Designing a nanobody against a Xanthocytophaga response regulatory domain

A tyrosine on one of the target's helices lies amid isoleucines and charged side chains, offering both a ring to lean on and a hydroxyl for hydrogen bonding. It belongs to a response regulatory domain-containing protein from Xanthocytophaga, and the binder is a nanobody. All structures and outcomes here are computed by a structural model, so they are plausible but untested.

Target sequence: MNLLLSLRIGALIPQYYQNSTLDLIRKEAKDLIIYDCDNHSDSIIISYAADLLEKSAKAAIIIEMEQEQEVAFPLGQLRLLFTKLIQHTTKILVFTVGTHPAANHILQALPATIQFHNLDNPKQVKQILSFLDRINEQ

Starting nanobody: QVQLVESGGGLVQPGGSLRLSCAASRSLSDFLSVGWYRQAPGKERESVASHFFDGRILYADSVKGRFTISRDNAKNTVYLQMNSLKPEDTAVYYCTTYDRDTGRYSWGQGTQVTVSS

Numbering runs sequentially along each chain, not by an antibody scheme. At the start, the nanobody's CDR2 loop surrounds that tyrosine, target Y48, while CDR1 touches target Y35 and CDR3 reaches target Y17, Q18, R26 and D36. Each round makes substitutions in the working design, the best nanobody so far, and is ranked against it.

Round 1. What does D54H+Y59G do in CDR2?

Prediction: The variant ranks lower and has no reliable placement on the target. Binder D54 had hydrogen bonded to target Y48, while binder Y59 only grazed target I44. Losing that bond or loosening the backbone with glycine could each be responsible.

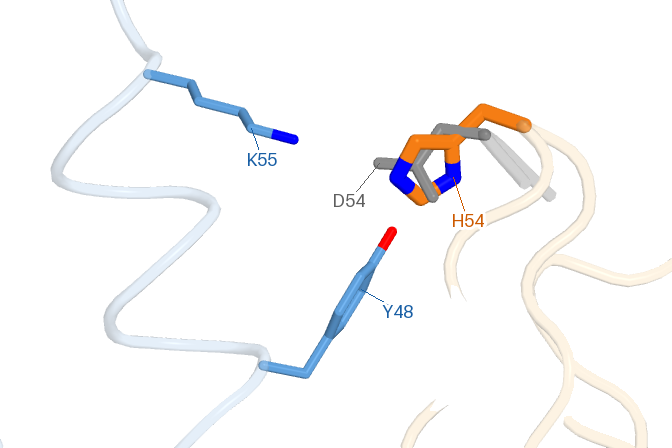
D54H near target Y48 and K55, with the old side chain gray, the new one orange and target residues blue. Only one of the repeated predictions is pictured each time, with dashes for its possible hydrogen bonds; the description keeps to bonds found in a majority of the models.

Round 2. How does Y98K fare in CDR3?

Prediction: It ranks far higher and becomes the working design. The tyrosine hydrogen bonded to target D36, whereas the lysine forms a salt bridge with it and lies along target Y35. A positive tip on a greasy stem probably suits an acid beside an aromatic ring. Elsewhere, binder D54 gains a salt bridge with target K55, and binder R56 no longer sits close to that like charge.

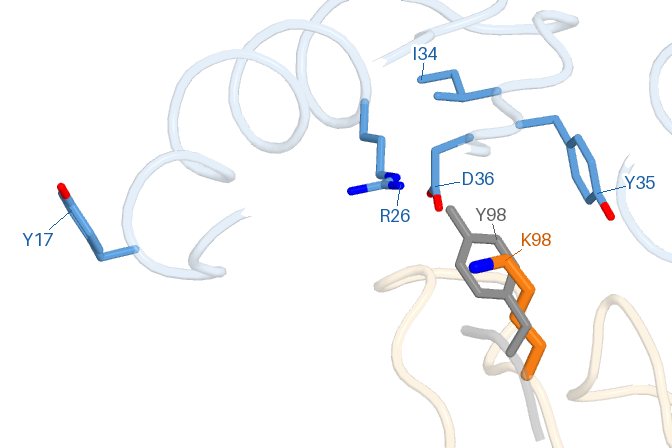
Y98K with target Y17, R26, I34, Y35 and D36.

Round 3. What comes of D54Y+T102Q, in CDR2 and CDR3?

Prediction: The pair ranks far lower, and the model cannot settle on a complex. Binder D54 had engaged target Y48 and K55, and tyrosine cannot keep the salt bridge. Binder T102 bonded to target R26 through its backbone, so the lost acid is the likelier cause, though it is not tested alone.

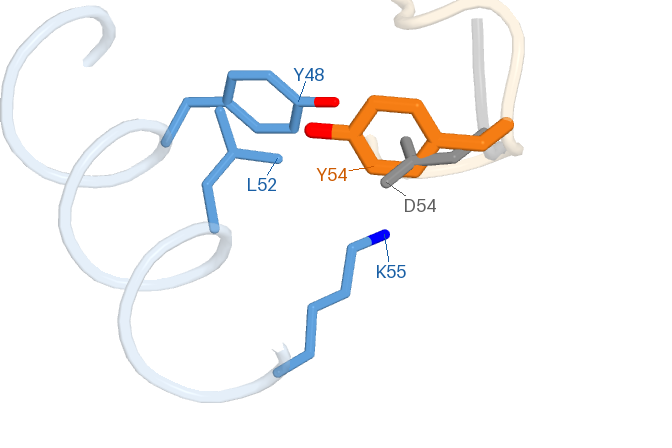
D54Y with target Y48, L52 and K55.

Round 4. And F53Y+Y59R+T102S, across the same loops?

Prediction: This ranks far lower, with no dependable binding geometry. Binder F53 had rested on target I33, where an added hydroxyl may be unwelcome. The residues grazing target I44 and bonding to target R26 change too, so the blame cannot be assigned.

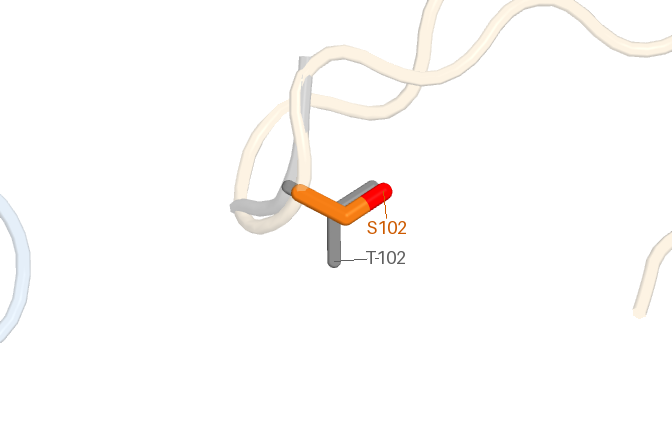
T102S, with no target residue near enough to be drawn.

Round 5. What happens when Y105F removes a hydroxyl from CDR3?

Prediction: The design ranks far lower. The tyrosine brushed target I45 and the phenylalanine brushes target Q15, while binder R56 again approaches the like charge of target K55. These small shifts do not explain so large a drop.

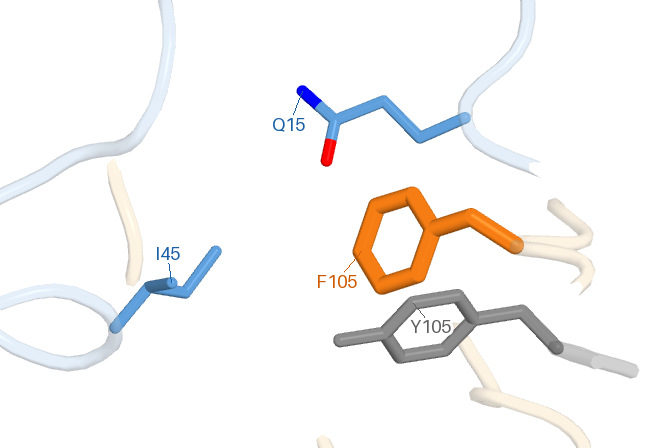
Y105F with target Q15 and I45.

Round 6. What does Y59M do by itself in CDR2?

Prediction: It ranks far lower, leaving the nanobody's position uncertain. Binder Y59 hardly reached target I44, so lost contact is a poor explanation. Its ring may instead support the nanobody's own structure.

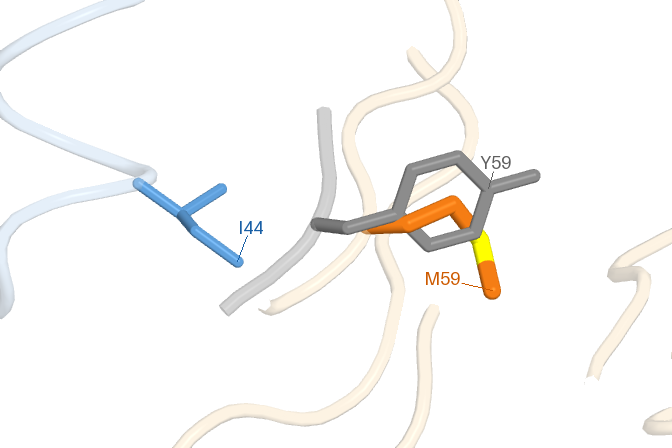
Y59M beside target I44.

Round 7. How does CDR2 respond to the rings of S50F+R56Y?

Prediction: The result ranks lower. Binder F50 lies against target I44 and I45, where serine only skimmed I44. Binder Y56 touches target Y48 and D51 but lacks arginine's salt bridge to D51, and binder L32 loses target Y35. The added hydrophobic contact apparently fails to repay these losses.

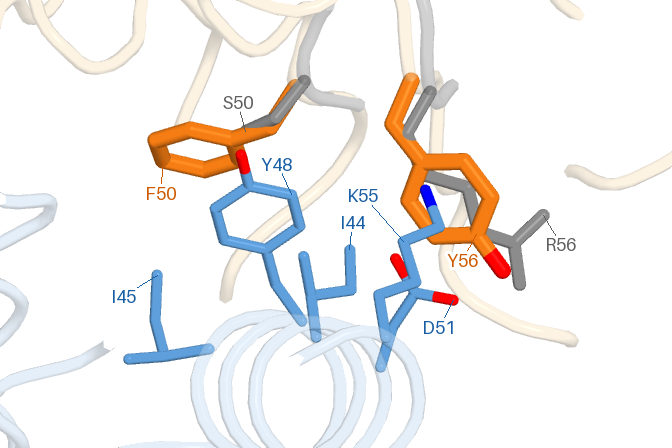
S50F+R56Y with target I44, I45, Y48, D51 and K55.

Round 8. What about F53H alone in CDR2?

Prediction: Histidine ranks far lower, and no trustworthy complex emerges. The phenylalanine had covered target I33. That purely hydrocarbon side chain is probably a poor partner for a smaller, more polar ring.

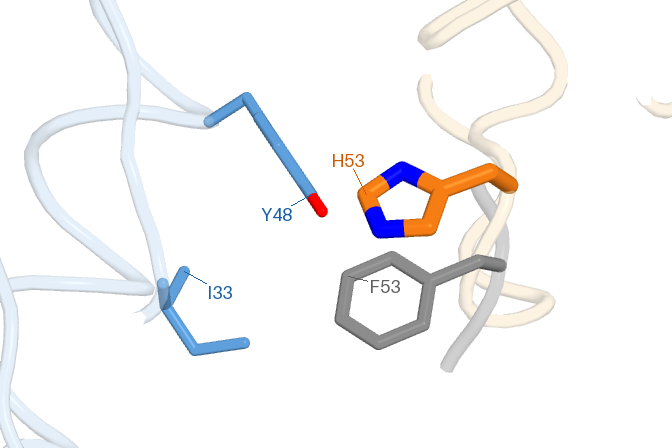
F53H with target I33 and Y48.

Round 9. Where does D54R+L58I+Y105K, spanning CDR2 and CDR3, lead?

Prediction: It ranks far lower, without a settled placement. Arginine puts a positive charge where binder D54 paired with target K55, so repulsion is a reasonable suspect. Binder L58 had touched target I44, S47 and Y48, and binder Y105 had skimmed target I45; their replacements cannot be judged separately.

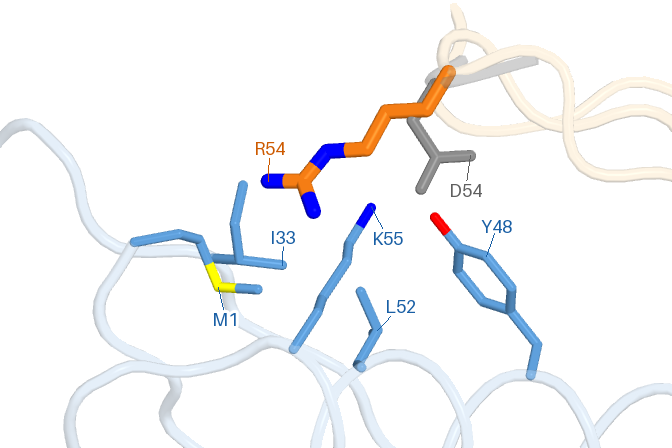
D54R with target I33, Y48, L52 and K55.

Round 10. What follows from L32M+T102K, in CDR1 and CDR3?

Prediction: This pair ranks higher and is carried forward. Binder M32 keeps leucine's contact with target Y35. Where threonine bonded to target R26, binder K102 lies against target Y16 and Q18 and makes a backbone-to-backbone hydrogen bond with target Y17. Binder D101 takes over the bond to R26, and binder K98 adds one to the backbone of target D36. A better seated CDR3 may explain the gain, although neither substitution is isolated.

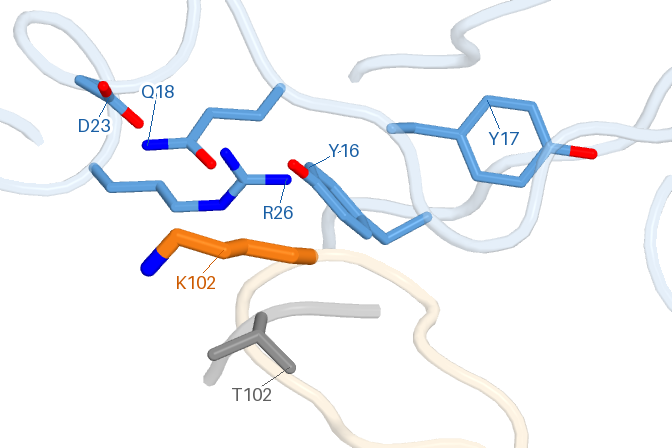
T102K with target Y16, Y17, Q18, D23 and R26.

Round 11. What is the effect of F52P in CDR2?

Prediction: Proline ranks far lower, and the model finds no convincing way to dock the variant. Binder F52 had nestled against target I44 and Y48. Proline removes that broad ring and restricts the backbone, and either change could disrupt the fit.

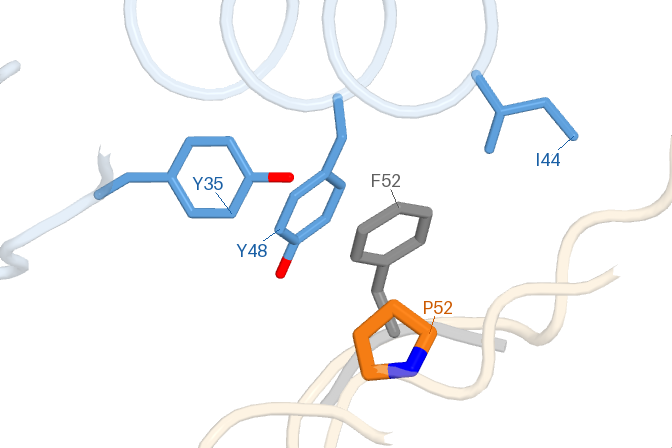
F52P with target Y35, I44 and Y48.

Round 12. How does R56K+L58I+Y105M, in CDR2 and CDR3, compare?

Prediction: The trio ranks higher and becomes the working design. Binder K56 keeps arginine's contact with target Y48 and salt bridge to target D51, and now also rests against D51. Binder I58 meets target I44, S47 and Y48 just as leucine did, while binder M105 gives up tyrosine's faint contacts. The chemistry facing the helix is preserved, but the contacts do not show which change helps.

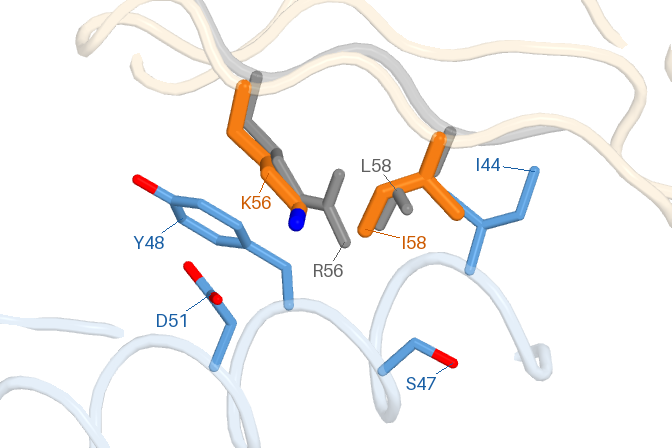
R56K+L58I with target I44, S47, Y48 and D51.

Round 13. What does Y59H bring to CDR2?

Prediction: It ranks about level and is not kept. Histidine grazes target I44 as tyrosine does. Since methionine fared badly here in an earlier design, a flat ring may be what matters.

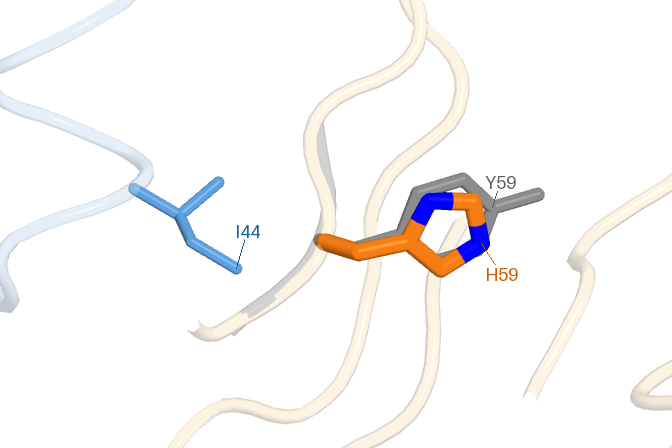
Y59H beside target I44.

Round 14. How about F52M+D101G, in CDR2 and CDR3?

Prediction: Together they rank far lower. Binder M52 keeps phenylalanine's contact with target Y48 but loses target I44. Binder G101 retains the backbone bond to target R26. Thinner coverage of the helix may be the cost, though glycine could also loosen CDR3.

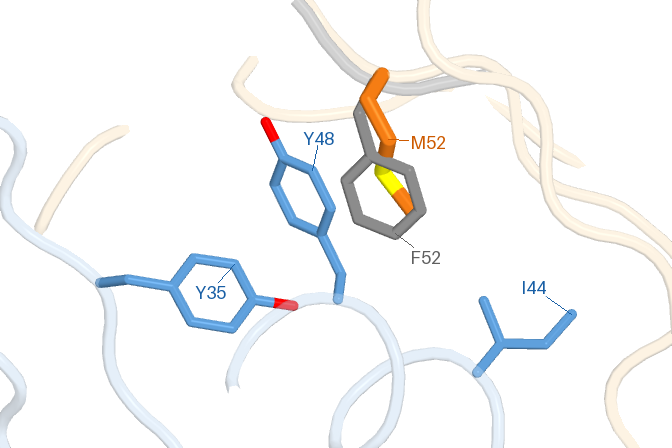
F52M with target Y35, I44 and Y48.

Round 15. What does K98Q+K102T+M105Y do to CDR3?

Prediction: The variant ranks far lower. Binder Q98 only brushes target Y35 and D36, which lysine engaged firmly. Binder T102 bonds to target R26 but gives up lysine's contacts with target Y16 and Y17 and a salt bridge it makes with target D23. Binder Y105 gains a backbone bond to target Q15. Removing positive charge near target acids probably outweighs that gain.

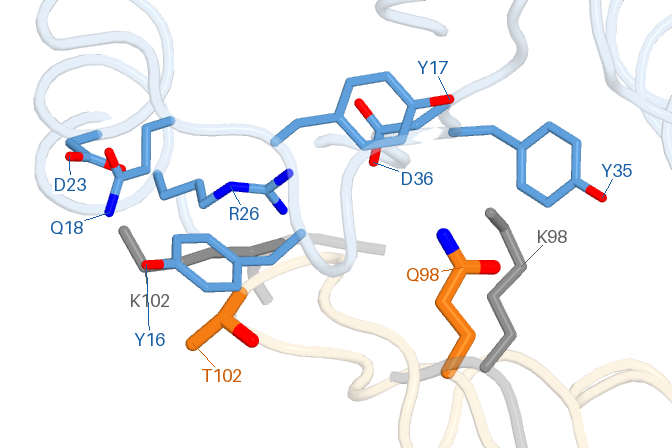
K98Q+K102T with target Y16, Y17, D23, R26, Y35 and D36.

Round 16. What happens when F52Y adds a hydroxyl to CDR2?

Prediction: Tyrosine ranks lower. It keeps target Y48 and both touches and hydrogen bonds to target Y35, but loses target I44, as methionine did. Covering that isoleucine seems to be worth more than the new bond.

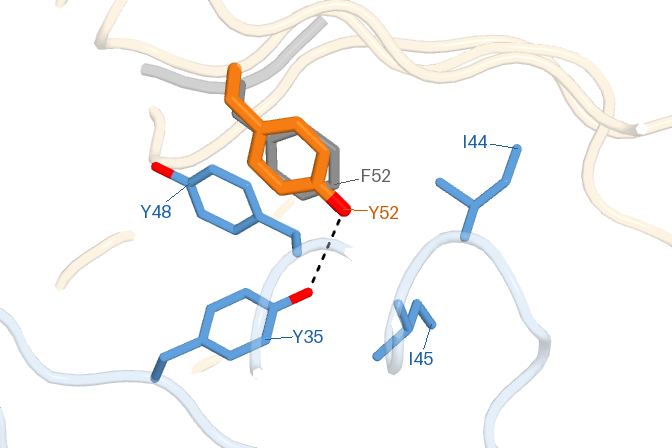
F52Y with target Y35, I44, I45 and Y48.

Round 17. Does S50A make a difference in CDR2?

Prediction: The ranking is essentially unchanged, and serine stays. Both side chains merely skim target I44, which suggests the hydroxyl contributes little.

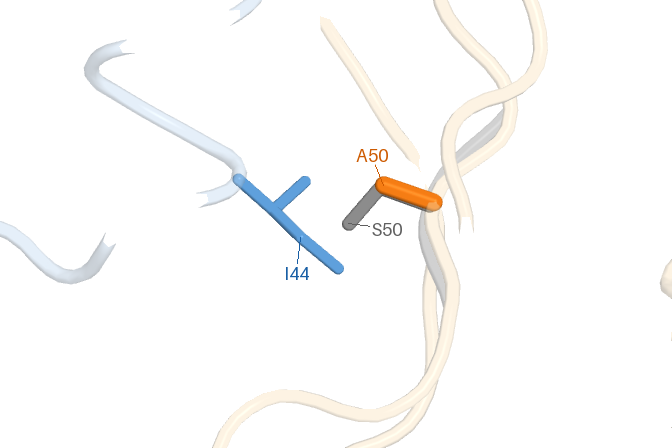
S50A beside target I44.

Round 18. What results from I58W+D101G, in CDR2 and CDR3?

Prediction: This combination ranks far lower. Binder W58 keeps target I44 but loses target S47 and Y48, and the nanobody's framework S47 loses target D42 and I44. Binder G101 trades its backbone bond to target R26 for bonds to target Y17 and D36. Tryptophan's bulk may displace the nanobody, but the glycine could share the blame.

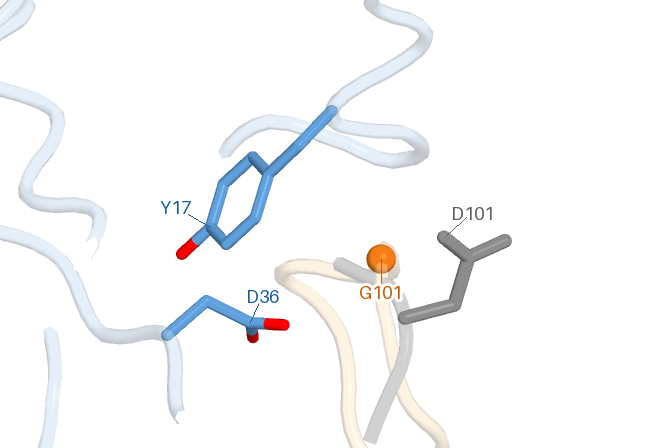
D101G with target Y17 and D36.

The best design overall comes from round 12 and carries L32M+R56K+L58I+Y98K+T102K+Y105M. It ranks far higher than the start, and its interface is predicted with confidence.

Final nanobody: QVQLVESGGGLVQPGGSLRLSCAASRSLSDFMSVGWYRQAPGKERESVASHFFDGKIIYADSVKGRFTISRDNAKNTVYLQMNSLKPEDTAVYYCTTKDRDKGRMSWGQGTQVTVSS

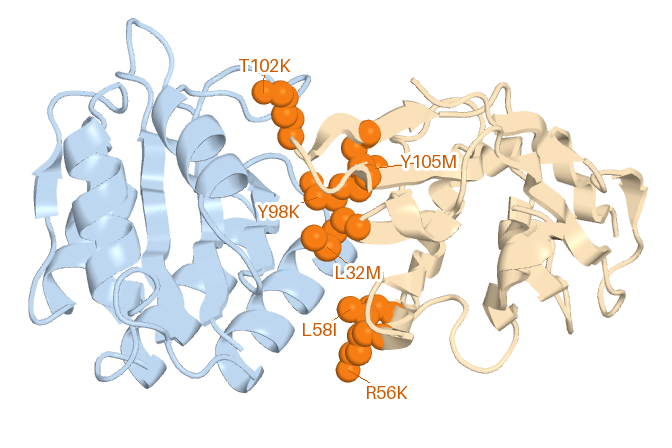
The whole final complex, with the target pale blue, the nanobody pale orange and side chains that differ from the start as orange spheres.

The predictions favor a hydrophobic core against target I44, Y48 and I33, supplied by phenylalanine at binder 52 and 53 and a medium aliphatic side chain at 58. Around it, they favor aspartate at binder 54 to bond with target Y48, a positive charge at 56 for target D51, and leucine or methionine at 32 against target Y35. Framework Y37 and S47 hydrogen bond to target D42. In CDR3, the clearest single gain is lysine at 98, facing target Y35 and D36. The best design also has lysine at 102, reaching target Y16, Y17 and D23, and a backbone bond from 101 to target R26.

The predictions argue against polar rings at binder 52 or 53, proline at 52 and loss of the ring at 59. More tentatively, since these were tried only in combination, they disfavor replacing D54, adding bulk at 50 or 58, and glycine at 101. Even positions with little target contact, such as binder 59 and 105, can shift the ranking sharply.